Designing an antibody Fv against a Paracoccus DUF4440 domain-containing protein

One arginine stands out on this target, a DUF4440 domain-containing protein from Paracoccus. It projects from a helix, and the starting antibody meets it with two glutamates and two aromatic rings. All structures and outcomes here come from computed models of the complex, not from measurements.

Target sequence: MADELWREEREFWLAGVAEAARKLDGSCLMAFASKGIMNRAAVVAALQSAPRWQEVTLADRASIETDEVCVLAYHATARRAGADTYRALCTTTWIRRAGDWRILQHQQTPV

Starting design: VH: QVQLQESGAEVMKPGASVKISCKATGYSLTYDYMEWVKQRPGHGLEWIGEIYPEEGTIYYNEKFKGKATFTADTSSNTAYMQLSSLTSEDSAVYYCARLRISGYYWGQGTTLTVSS VL: DIELTQSPATLSVTPGDSVSLSCRASQSINVNLHWYQQKSHESPRLLIKYVDSLLSGIPSRFSGSGSGTDFTLSINSVETEDFGMYFCQQRNVLPFTFGGGTKLEIK

The predicted pose of the binder on its target:
């Protein structure tokens, strides 16, 4: 279960906008240093306006999981053509809704 | 445990309509996308479109607008695709599929033959 | 729509051979490229997602590489159960298009 969500987490960084949006709970909230606090609609709009990551590594992994909630914490290192390597400490809260997992919360803290 | 069971093969005359069913077990189709795919020999796989039943969101590939109509019955956990104004080019195998990152599941396929 | 061109159309090989199948996209799809296997009279089966991530239960002789527009599925030491059709699919933008397929057949 946690192993599956670690794969889903990596795929969220890499996925195209349509696939990334499907991972988001309707009540999703995200926080980014440069973008502030965003609801689901704002996250989708932001994904549409920026290049997607080409590579990402999730290091220093920690997770806490119950039947309904899984919190992931990790150090992300991400790359894309024409940009410096991006590093951030991240948290993501996955929740189980009606038979499948969705992202309820995500935060990136650049380091 | 996720399983998609499609309705049986159909033989139809040109100009008719047909409704293919896809019953889901092991999850609720209400809260996930159901995708439909067409396969003809020589044409490979064609993505027809998708339905998200909770919000009533539907996307049709432009090639299939007016040909395919998606519905879902949440009480029976069954998705449907209706194909209208059938021609010989509609002869194919049709799949329902749940193509999610956490699991990729295909129905067994429904063979449609349209002949005069 | 994004067009995926698979080549070659047919590969004839002997069990034990190693092969590479190509998928080329008409525009960049980053790493949103997925590979399916389809045997005669069966539904497609997903082998690899996001270029190189093997699904559970898929033999390690399968691997994938590429990014942007040029992608490869490799099978190291083909086994008799590997013969069939192989399709790539992009899921970067709607509609989620498939390639035309490569037939892997016994020589």
């Amino acid at each position: 279960m946690a192993d599956e969500l670690w794969r889903e987490e990596r795929e969220f960084w890499l996925a195209g906008v349509a696939e990334a949006a499907r991972k988001l709970d309707g009540s999703c909230l995200m926080a980014f240093a440069s973008k502030g606090i965003m609801n689901r609609a704002a996250v989708v709009a932001a994904l549409q306006s920026a290049p997607r990551w080409q590579e990402v590594t999730l290091a220093d992994r920690a997770s806490i999981e119950t039947d309904e909630v899984c919190v992931l914490a990790y150090h992300a290192t991400a790359r894309r053509a024409g940009a410096d390597t991006y590093r951030a400490l991240c948290t993501t809260t996955w929740i189980r809704r009606a038979g499948d997992w969705r992202i309820l919360q995500h935060q990136q803290t650049p380091v | 445990q996720v399983q998609l069971q499609e309705s049986g093969a159909e033989v139809m005359k040109p100009g008719a309509s047909v409704k293919i069913s896809c019953k889901a077990t092991g999850y609720s189709l209400t809260y996930d996308y159901m995708e439909w795919v067409k396969q003809r020999p020589g044409h490979g796989l064609e993505w027809i479109g998708e339905i998200y039943p909770e919000e009533g969101t539907i996307y049709y590939n432009e090639k299939f607008k007016g040909k395919a109509t998606f519905t879902a019955d949440t009480s029976s956990n069954t998705a449907y695709m209706q194909l209208s104004s059938l021609t010989s080019e509609d002869s194919a195998v049709y799949y329902c599929a749940r193509l999610r990152i956490s699991g990729y599941y295909w129905g067994q396929g429904t063979t449609l033959t349209v002949s005069s | 729509d994004i067009e995926l061109t698979q080549s070659p159309a047919t590969l004839s090989v002997t069990p034990g051979d190693s092969v590479s199948l190509s998928c080329r996209a008409s525009q960049s799809i980053n790493v949103n490229l997925h590979w399916y296997q389809q045997k005669s009279h069966e539904s497609p089966r997903l082998l690899i997602k996001y270029v190189d991530s093997l699904l559970s239960g898929i033999p390690s002789r399968f691997s994938g590489s590429g990014s942007g527009t040029d992608f490869t599925l490799s099978i190291n030491s083909v086994e008799t159960e590997d013969f069939g059709m192989y399709f790539c699919q992009q899921r970067n933008v709607l509609p989620f298009t498939f390639g035309g397929g490569t037939k892997l057949e016994i020589k």

Numbering runs sequentially along each chain, not by an antibody scheme. Each mutant is made from, and compared with, the best design so far, called the parent sequence. Only edits that improve on it are carried forward.

Mutant 1. How does predicted affinity change with light-chain F96D, which replaces a CDR-L3 ring resting on target A18 and R22? Result: Predicted affinity falls sharply, and no reliable complex emerges. Aspartate could in principle pair with the arginine, but probably cannot replace the ring's packing.

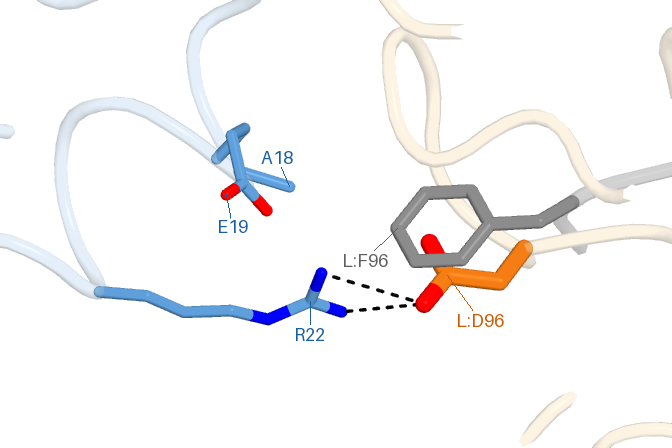
Light-chain F96D near target A18, E19 and R22, with the old side chain gray, the new one orange and target residues blue. Here and below, any dashes link polar atoms that lie close in one sampled model; some don't hold up in repeat predictions, and the text doesn't count them.

Mutant 2. What does heavy-chain E54G, at a CDR-H2 position with no lasting target contact, do to binding strength? Result: Modelled binding strength increases, and the edit joins the parent sequence. Glycine makes no lasting contact either, so contacts do not explain the gain. Removing a charge or freeing the backbone may help the loop.

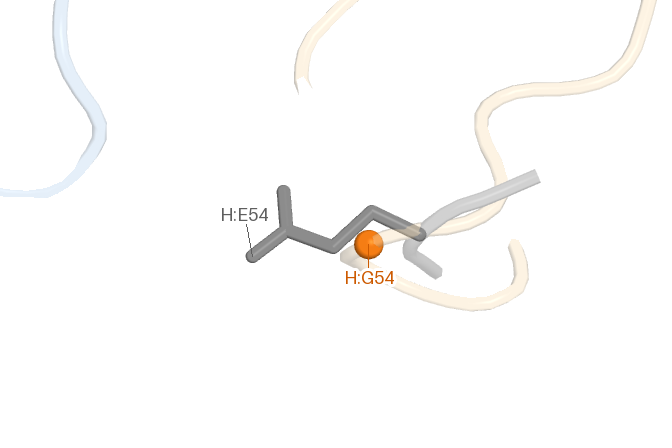
Heavy-chain E54G, with no target residue close enough to draw.

Mutant 3. Heavy-chain Y33 lies against target R22, light-chain D52 grazes target R10, and light-chain L94 covers target A18. Will heavy-chain Y33N + light-chain D52V+L94F let the binder engage more strongly? Result: No, it is predicted to engage far less strongly, with no dependable placement. Losing the ring beside target R22 is one possible cause, but the three edits cannot be separated.

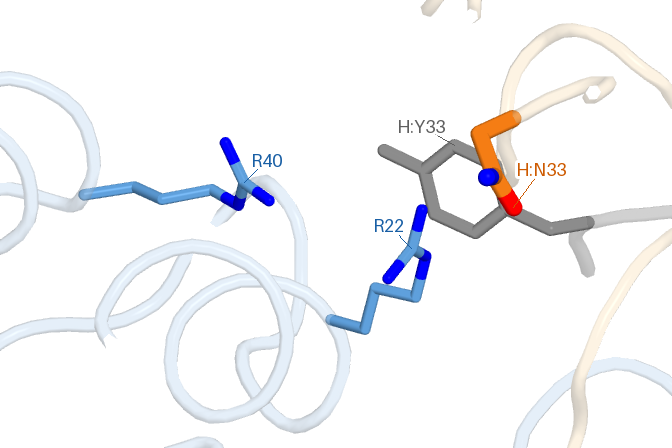
Heavy-chain Y33N with target R22 and R40.

Mutant 4. What is expected of heavy-chain S28D, where the CDR-H1 serine only brushes target A98? Result: Binding is likely comparable to that of the parent sequence, which stays unchanged. Aspartate brushes the same alanine, suggesting that this peripheral position tolerates a charge.

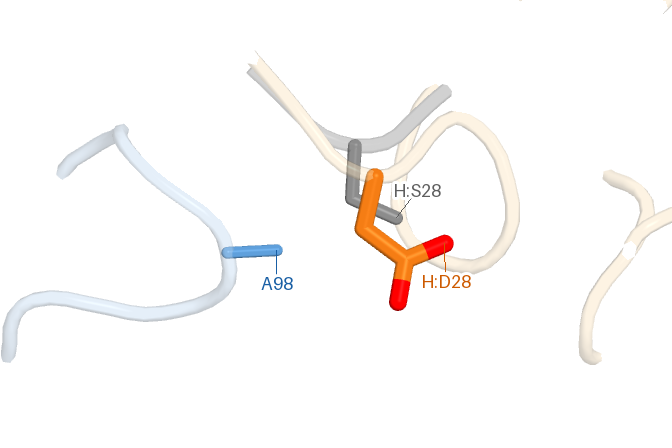
Heavy-chain S28D beside target A98.

Mutant 5. Heavy-chain R100 in CDR-H3 forms a salt bridge with target D100 and hydrogen bonds to the backbone of target R22 and W101. How does affinity respond to heavy-chain R100P? Result: Predicted affinity drops steeply, and the model finds no convincing fit. Proline can make none of those side-chain bonds and may also distort the loop.

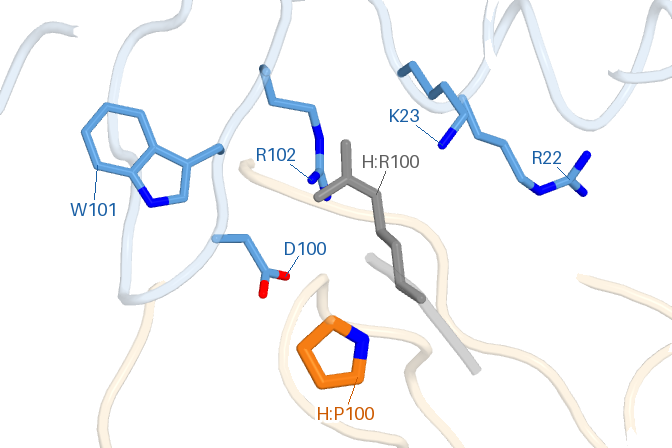
Heavy-chain R100P with target R22, D100, W101 and R102.

Mutant 6. What is the impact of light-chain S53N, at a CDR-L2 serine that just reaches target R7? Result: Computed binding strength decreases greatly, leaving the bound arrangement uncertain. So faint a contact does not explain this, though there may be little room for a larger side chain.

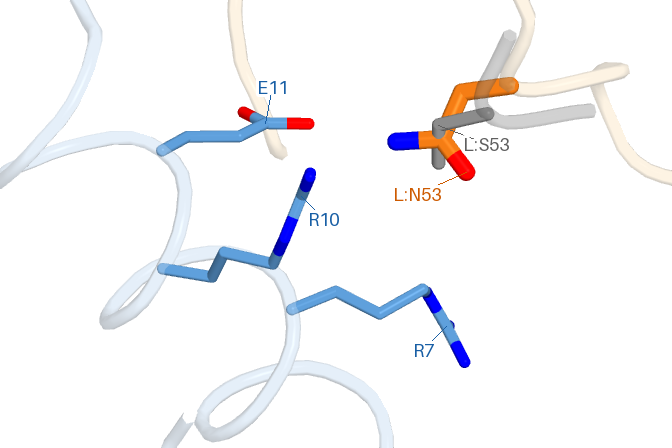
Light-chain S53N with target R7, R10 and E11.

Mutant 7. Heavy-chain I101 leans on target E8, light-chain V31 on target L14, and light-chain Y50 on target E11, L14 and A15. Will heavy-chain I101Y + light-chain V31W+Y50H tighten binding? Result: No, predicted binding is much weaker, with no trustworthy complex. Two bulkier residues and a smaller, more polar ring may together spoil the fit along the helix.

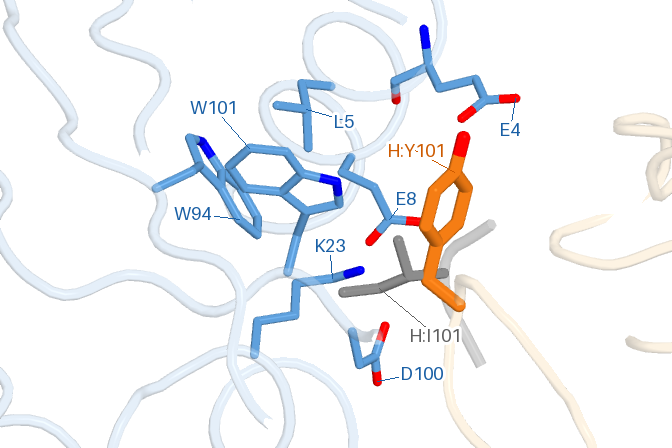
Heavy-chain I101Y with target residues including E4, E8, K23 and W101.

Mutant 8. Heavy-chain S28 brushes target A98, heavy-chain L99 has no regular partner, and heavy-chain I101 leans on target E8. How should heavy-chain S28D+L99Y+I101T compare with the parent sequence? Result: Binding is expected to improve, and all three edits are kept. The threonine sits against target R7, E8 and E11 and hydrogen bonds to both glutamates. The tyrosine grazes target E19, while the aspartate holds no contact. Elsewhere, light-chain S53 gains a hydrogen bond to target R10 and light-chain V31 reaches target Q54, though losses include the salt bridge from heavy-chain R98 to target D100. A small hydroxyl-bearing residue plausibly suits the acidic helix face better than isoleucine, but no edit can be credited alone.

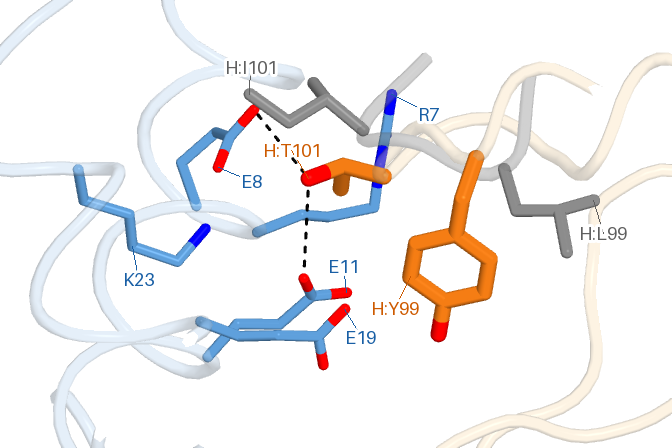
Heavy-chain L99Y+I101T with target R7, E8, E11 and E19, the old binder laid onto the new pose.

Mutant 9. Heavy-chain Y33 meets target R22, heavy-chain R100 pairs with target D100, and heavy-chain T101 bonds to target E8 and E11. What happens to affinity with heavy-chain Y33R+R100T+T101D? Result: Predicted affinity falls a long way, and no clear binding mode remains. The edits remove a salt bridge and probably set arginine against arginine and aspartate against glutamates.

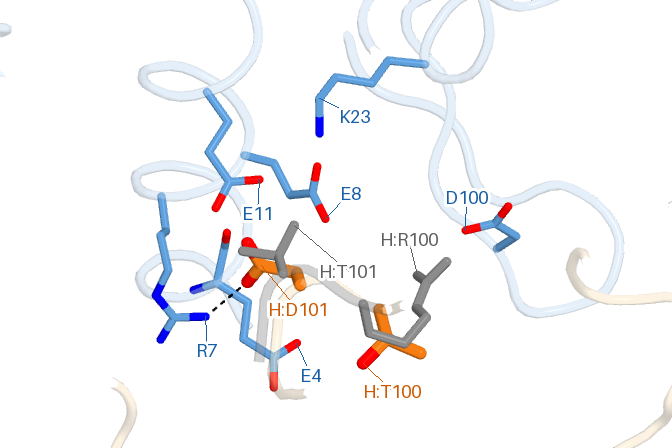
Heavy-chain R100T+T101D with target E4, E8, E11 and D100.

Mutant 10. Heavy-chain D28 and G54 have no stable contacts, and heavy-chain Y99 grazes target E19. How does heavy-chain D28S+G54D+Y99F affect binding strength? Result: Modelled binding strength decreases. None of the new residues holds a contact. Heavy-chain T101 loses its packing on target R7 and its bond to target E11, although heavy-chain E35 gains a salt bridge to target R22. The missing hydroxyl, or the return of an acid to heavy-chain position 54, may act indirectly.

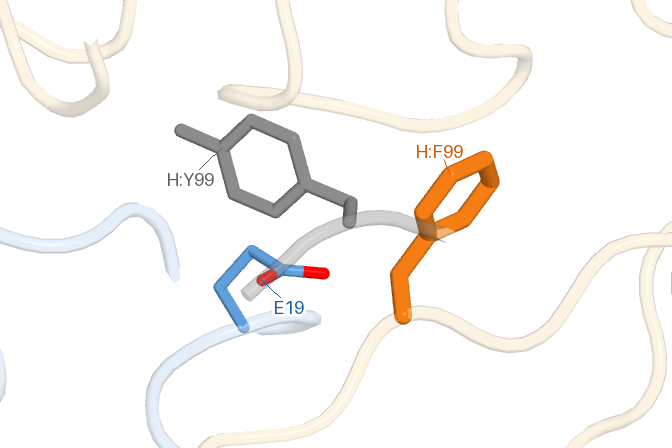
Heavy-chain Y99F near target E19.

Mutant 11. Light-chain N32 in CDR-L1 hydrogen bonds to the backbone of target L14 and rests on target A15. Will light-chain N32W engage the target more strongly? Result: No, far less strongly in the prediction, which cannot place the binder reliably. Tryptophan is probably too large for a spot so near the target backbone.

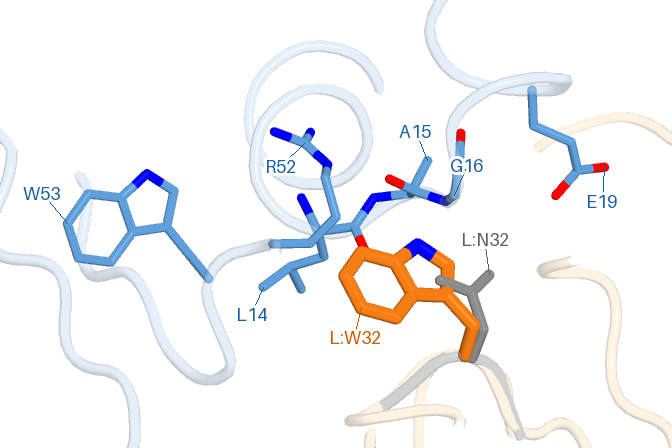
Light-chain N32W with target L14, A15 and G16, the mutant laid onto the earlier design's pose.

Mutant 12. What outcome is expected from heavy-chain Y104D, at a CDR-H3 tyrosine with no persistent target contact? Result: Predicted binding improves on the parent sequence, and the edit is carried forward. The aspartate also lacks a partner on the target, so the contacts offer no explanation. An effect on loop shape is possible.

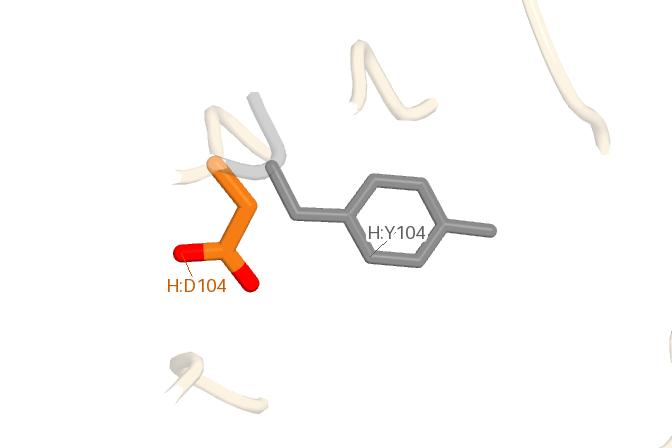
Heavy-chain Y104D, with no target residue within drawing range.

Mutant 13. Heavy-chain E55 has no settled contact, light-chain V31 touches target L14 and Q54, and light-chain R91 forms a salt bridge with target E19. Which way does affinity move with heavy-chain E55Q + light-chain V31T+R91K? Result: Predicted affinity plunges, and the complex is poorly defined. Each edit looks mild, but threonine adds polarity beside a leucine, and lysine lacks arginine's broad, flat head. Either might matter.

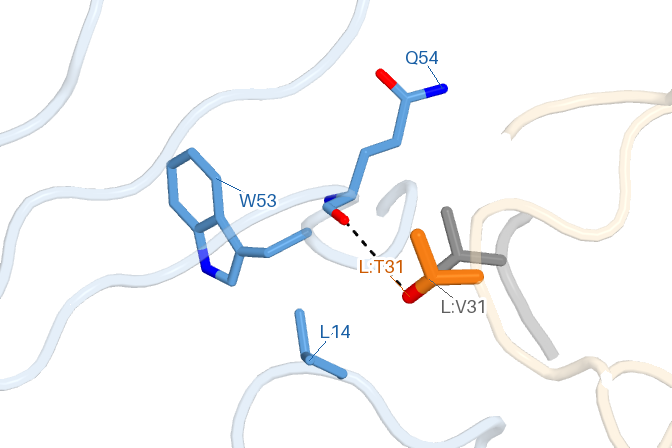
Light-chain V31T with target L14, W53 and Q54.

Mutant 14. Heavy-chain T101 nestles against target R7, E8 and E11, bonding to both glutamates. What does heavy-chain T101Y do to binding strength? Result: Computed binding strength decreases sharply. Tyrosine lies against target E4 and E8 and bonds to E4, but both original hydrogen bonds disappear. The long ring apparently carries its hydroxyl past the partners that threonine reaches.

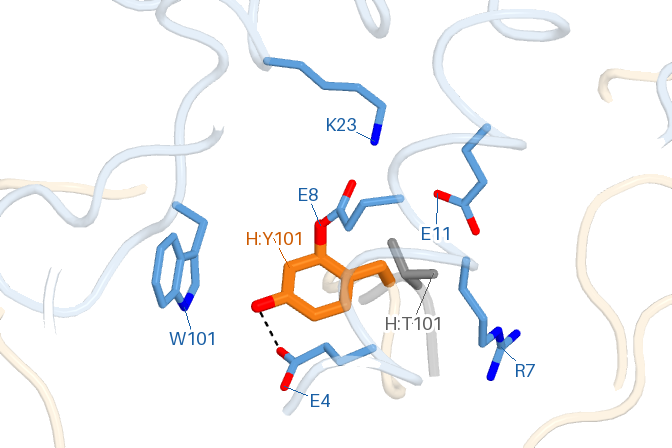
Heavy-chain T101Y with target E4, R7, E8 and E11.

Mutant 15. Heavy-chain Y33 rests on target R22, light-chain N32 now only skims target L14, A15, G16 and E19, and light-chain S53 bonds to target R10. Will heavy-chain Y33F + light-chain N32R+S53G strengthen binding? Result: No, modelled binding is far weaker, with no credible arrangement. Two hydroxyls vanish and a long side chain enters a probably tight space, so the cause remains open.

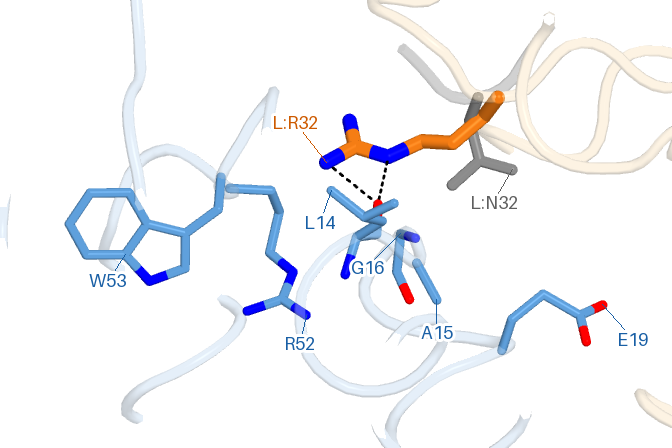
Light-chain N32R with target L14, A15, G16 and E19.

Mutant 16. How should heavy-chain Y99S fare, given that the tyrosine only grazes target E19? Result: Binding is expected to be greatly impaired. Serine makes no lasting contact, and the binder shifts. Heavy-chain Y52 loses its hydrogen bond to target R102, and heavy-chain T101 loses its bond to target E11 and its packing on target R7. New contacts from heavy-chain Y31 and R100 do not appear to compensate. The tyrosine may brace CDR-H3, since mutant 10 loses the same threonine contacts with phenylalanine here.

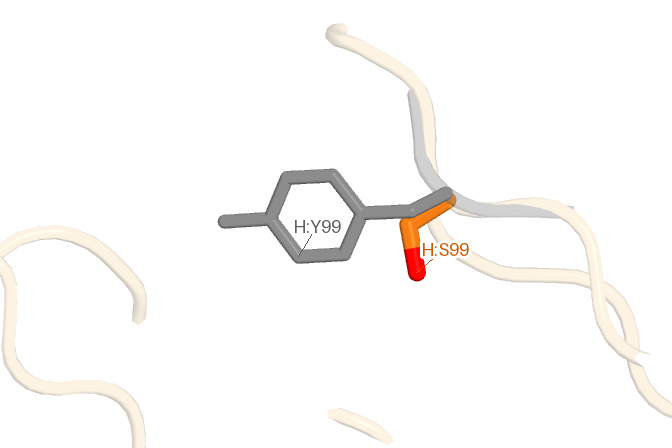
Heavy-chain Y99S, the old binder laid onto the new pose, with no target residue near enough to draw.

Mutant 17. How does affinity change with light-chain D52E, at a CDR-L2 aspartate lightly touching target R10? Result: Predicted affinity falls steeply. Glutamate keeps the light touch, but light-chain S53 loses its bond to target R10, light-chain V31 leaves target Q54, and heavy-chain Y52 loses its bond to target R102. The charge is unchanged, so the extra length probably unsettles the fit.

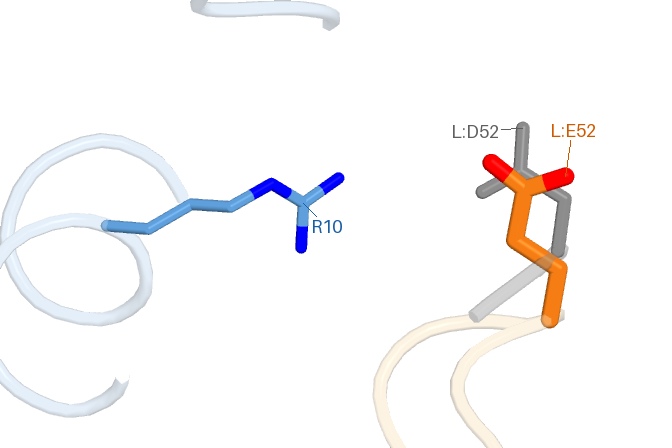
Light-chain D52E beside target R10.

Mutant 18. Heavy-chain Y52 bonds to target R102, heavy-chain T101 bonds to target E8 and E11, and light-chain Y50 covers target E11, L14 and A15. What is the effect of heavy-chain Y52N+T101N + light-chain Y50R? Result: Predicted binding strength decreases greatly, and the binder finds no assured position. Losing two rings and the threonine hydroxyl may weaken several contacts at once.

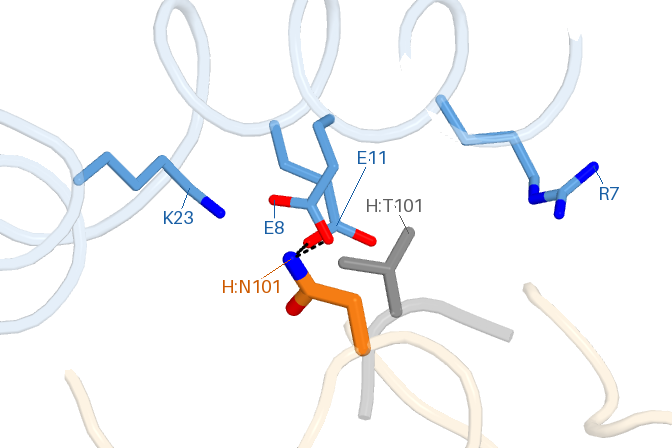
Heavy-chain T101N with target R7, E8, E11 and K23.

The best design overall is mutant 12, which carries heavy-chain S28D+E54G+L99Y+I101T+Y104D and the original light chain. Its predicted binding is far better than that of the starting design, and its interface is modelled with moderate confidence.

Final design: VH: QVQLQESGAEVMKPGASVKISCKATGYDLTYDYMEWVKQRPGHGLEWIGEIYPGEGTIYYNEKFKGKATFTADTSSNTAYMQLSSLTSEDSAVYYCARYRTSGDYWGQGTTLTVSS VL: DIELTQSPATLSVTPGDSVSLSCRASQSINVNLHWYQQKSHESPRLLIKYVDSLLSGIPSRFSGSGSGTDFTLSINSVETEDFGMYFCQQRNVLPFTFGGGTKLEIK

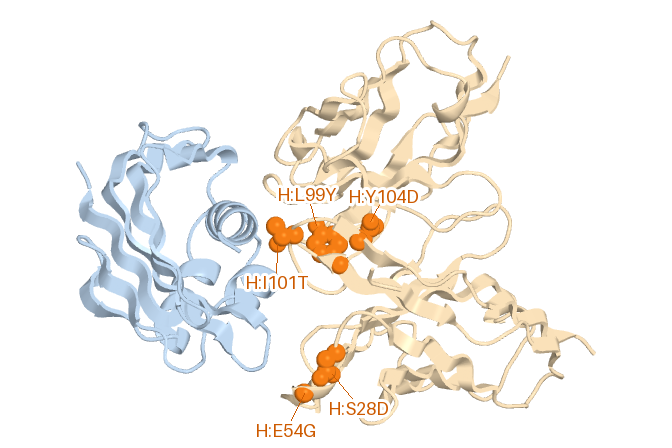
The final complex, with the target pale blue, the binder pale orange and side chains that differ from the start as orange spheres.

Against this target, the predictions favor a small hydroxyl-bearing residue at heavy-chain 101, facing target E8 and E11, with tyrosine at heavy-chain 99 as a likely support. They also favor matched charges: heavy-chain R100 with target E4 and D100, heavy-chain E50 with target R22, and light-chain K49 and R91 with target E11 and E19, respectively.

Aromatic rings supply much of the remaining modelled interface. Heavy-chain Y33 lies on target R22, heavy-chain Y52 bonds to target R102, light-chain Y50 spans target E11, L14 and A15, and light-chain F96 rests on target E19. Nonpolar light-chain V31 and L94 cover target L14 and A18. Many of these positions are edited only in groups or not at all, so their individual importance is uncertain. Away from direct contact, the predictions prefer glycine at heavy-chain 54 and aspartate at heavy-chain 104.

The predictions disfavor tyrosine at heavy-chain 101, proline at heavy-chain 100, serine at heavy-chain 99 and aspartate at light-chain 96. They also argue against enlarging light-chain N32, D52 or S53, even where the existing contact looks slight.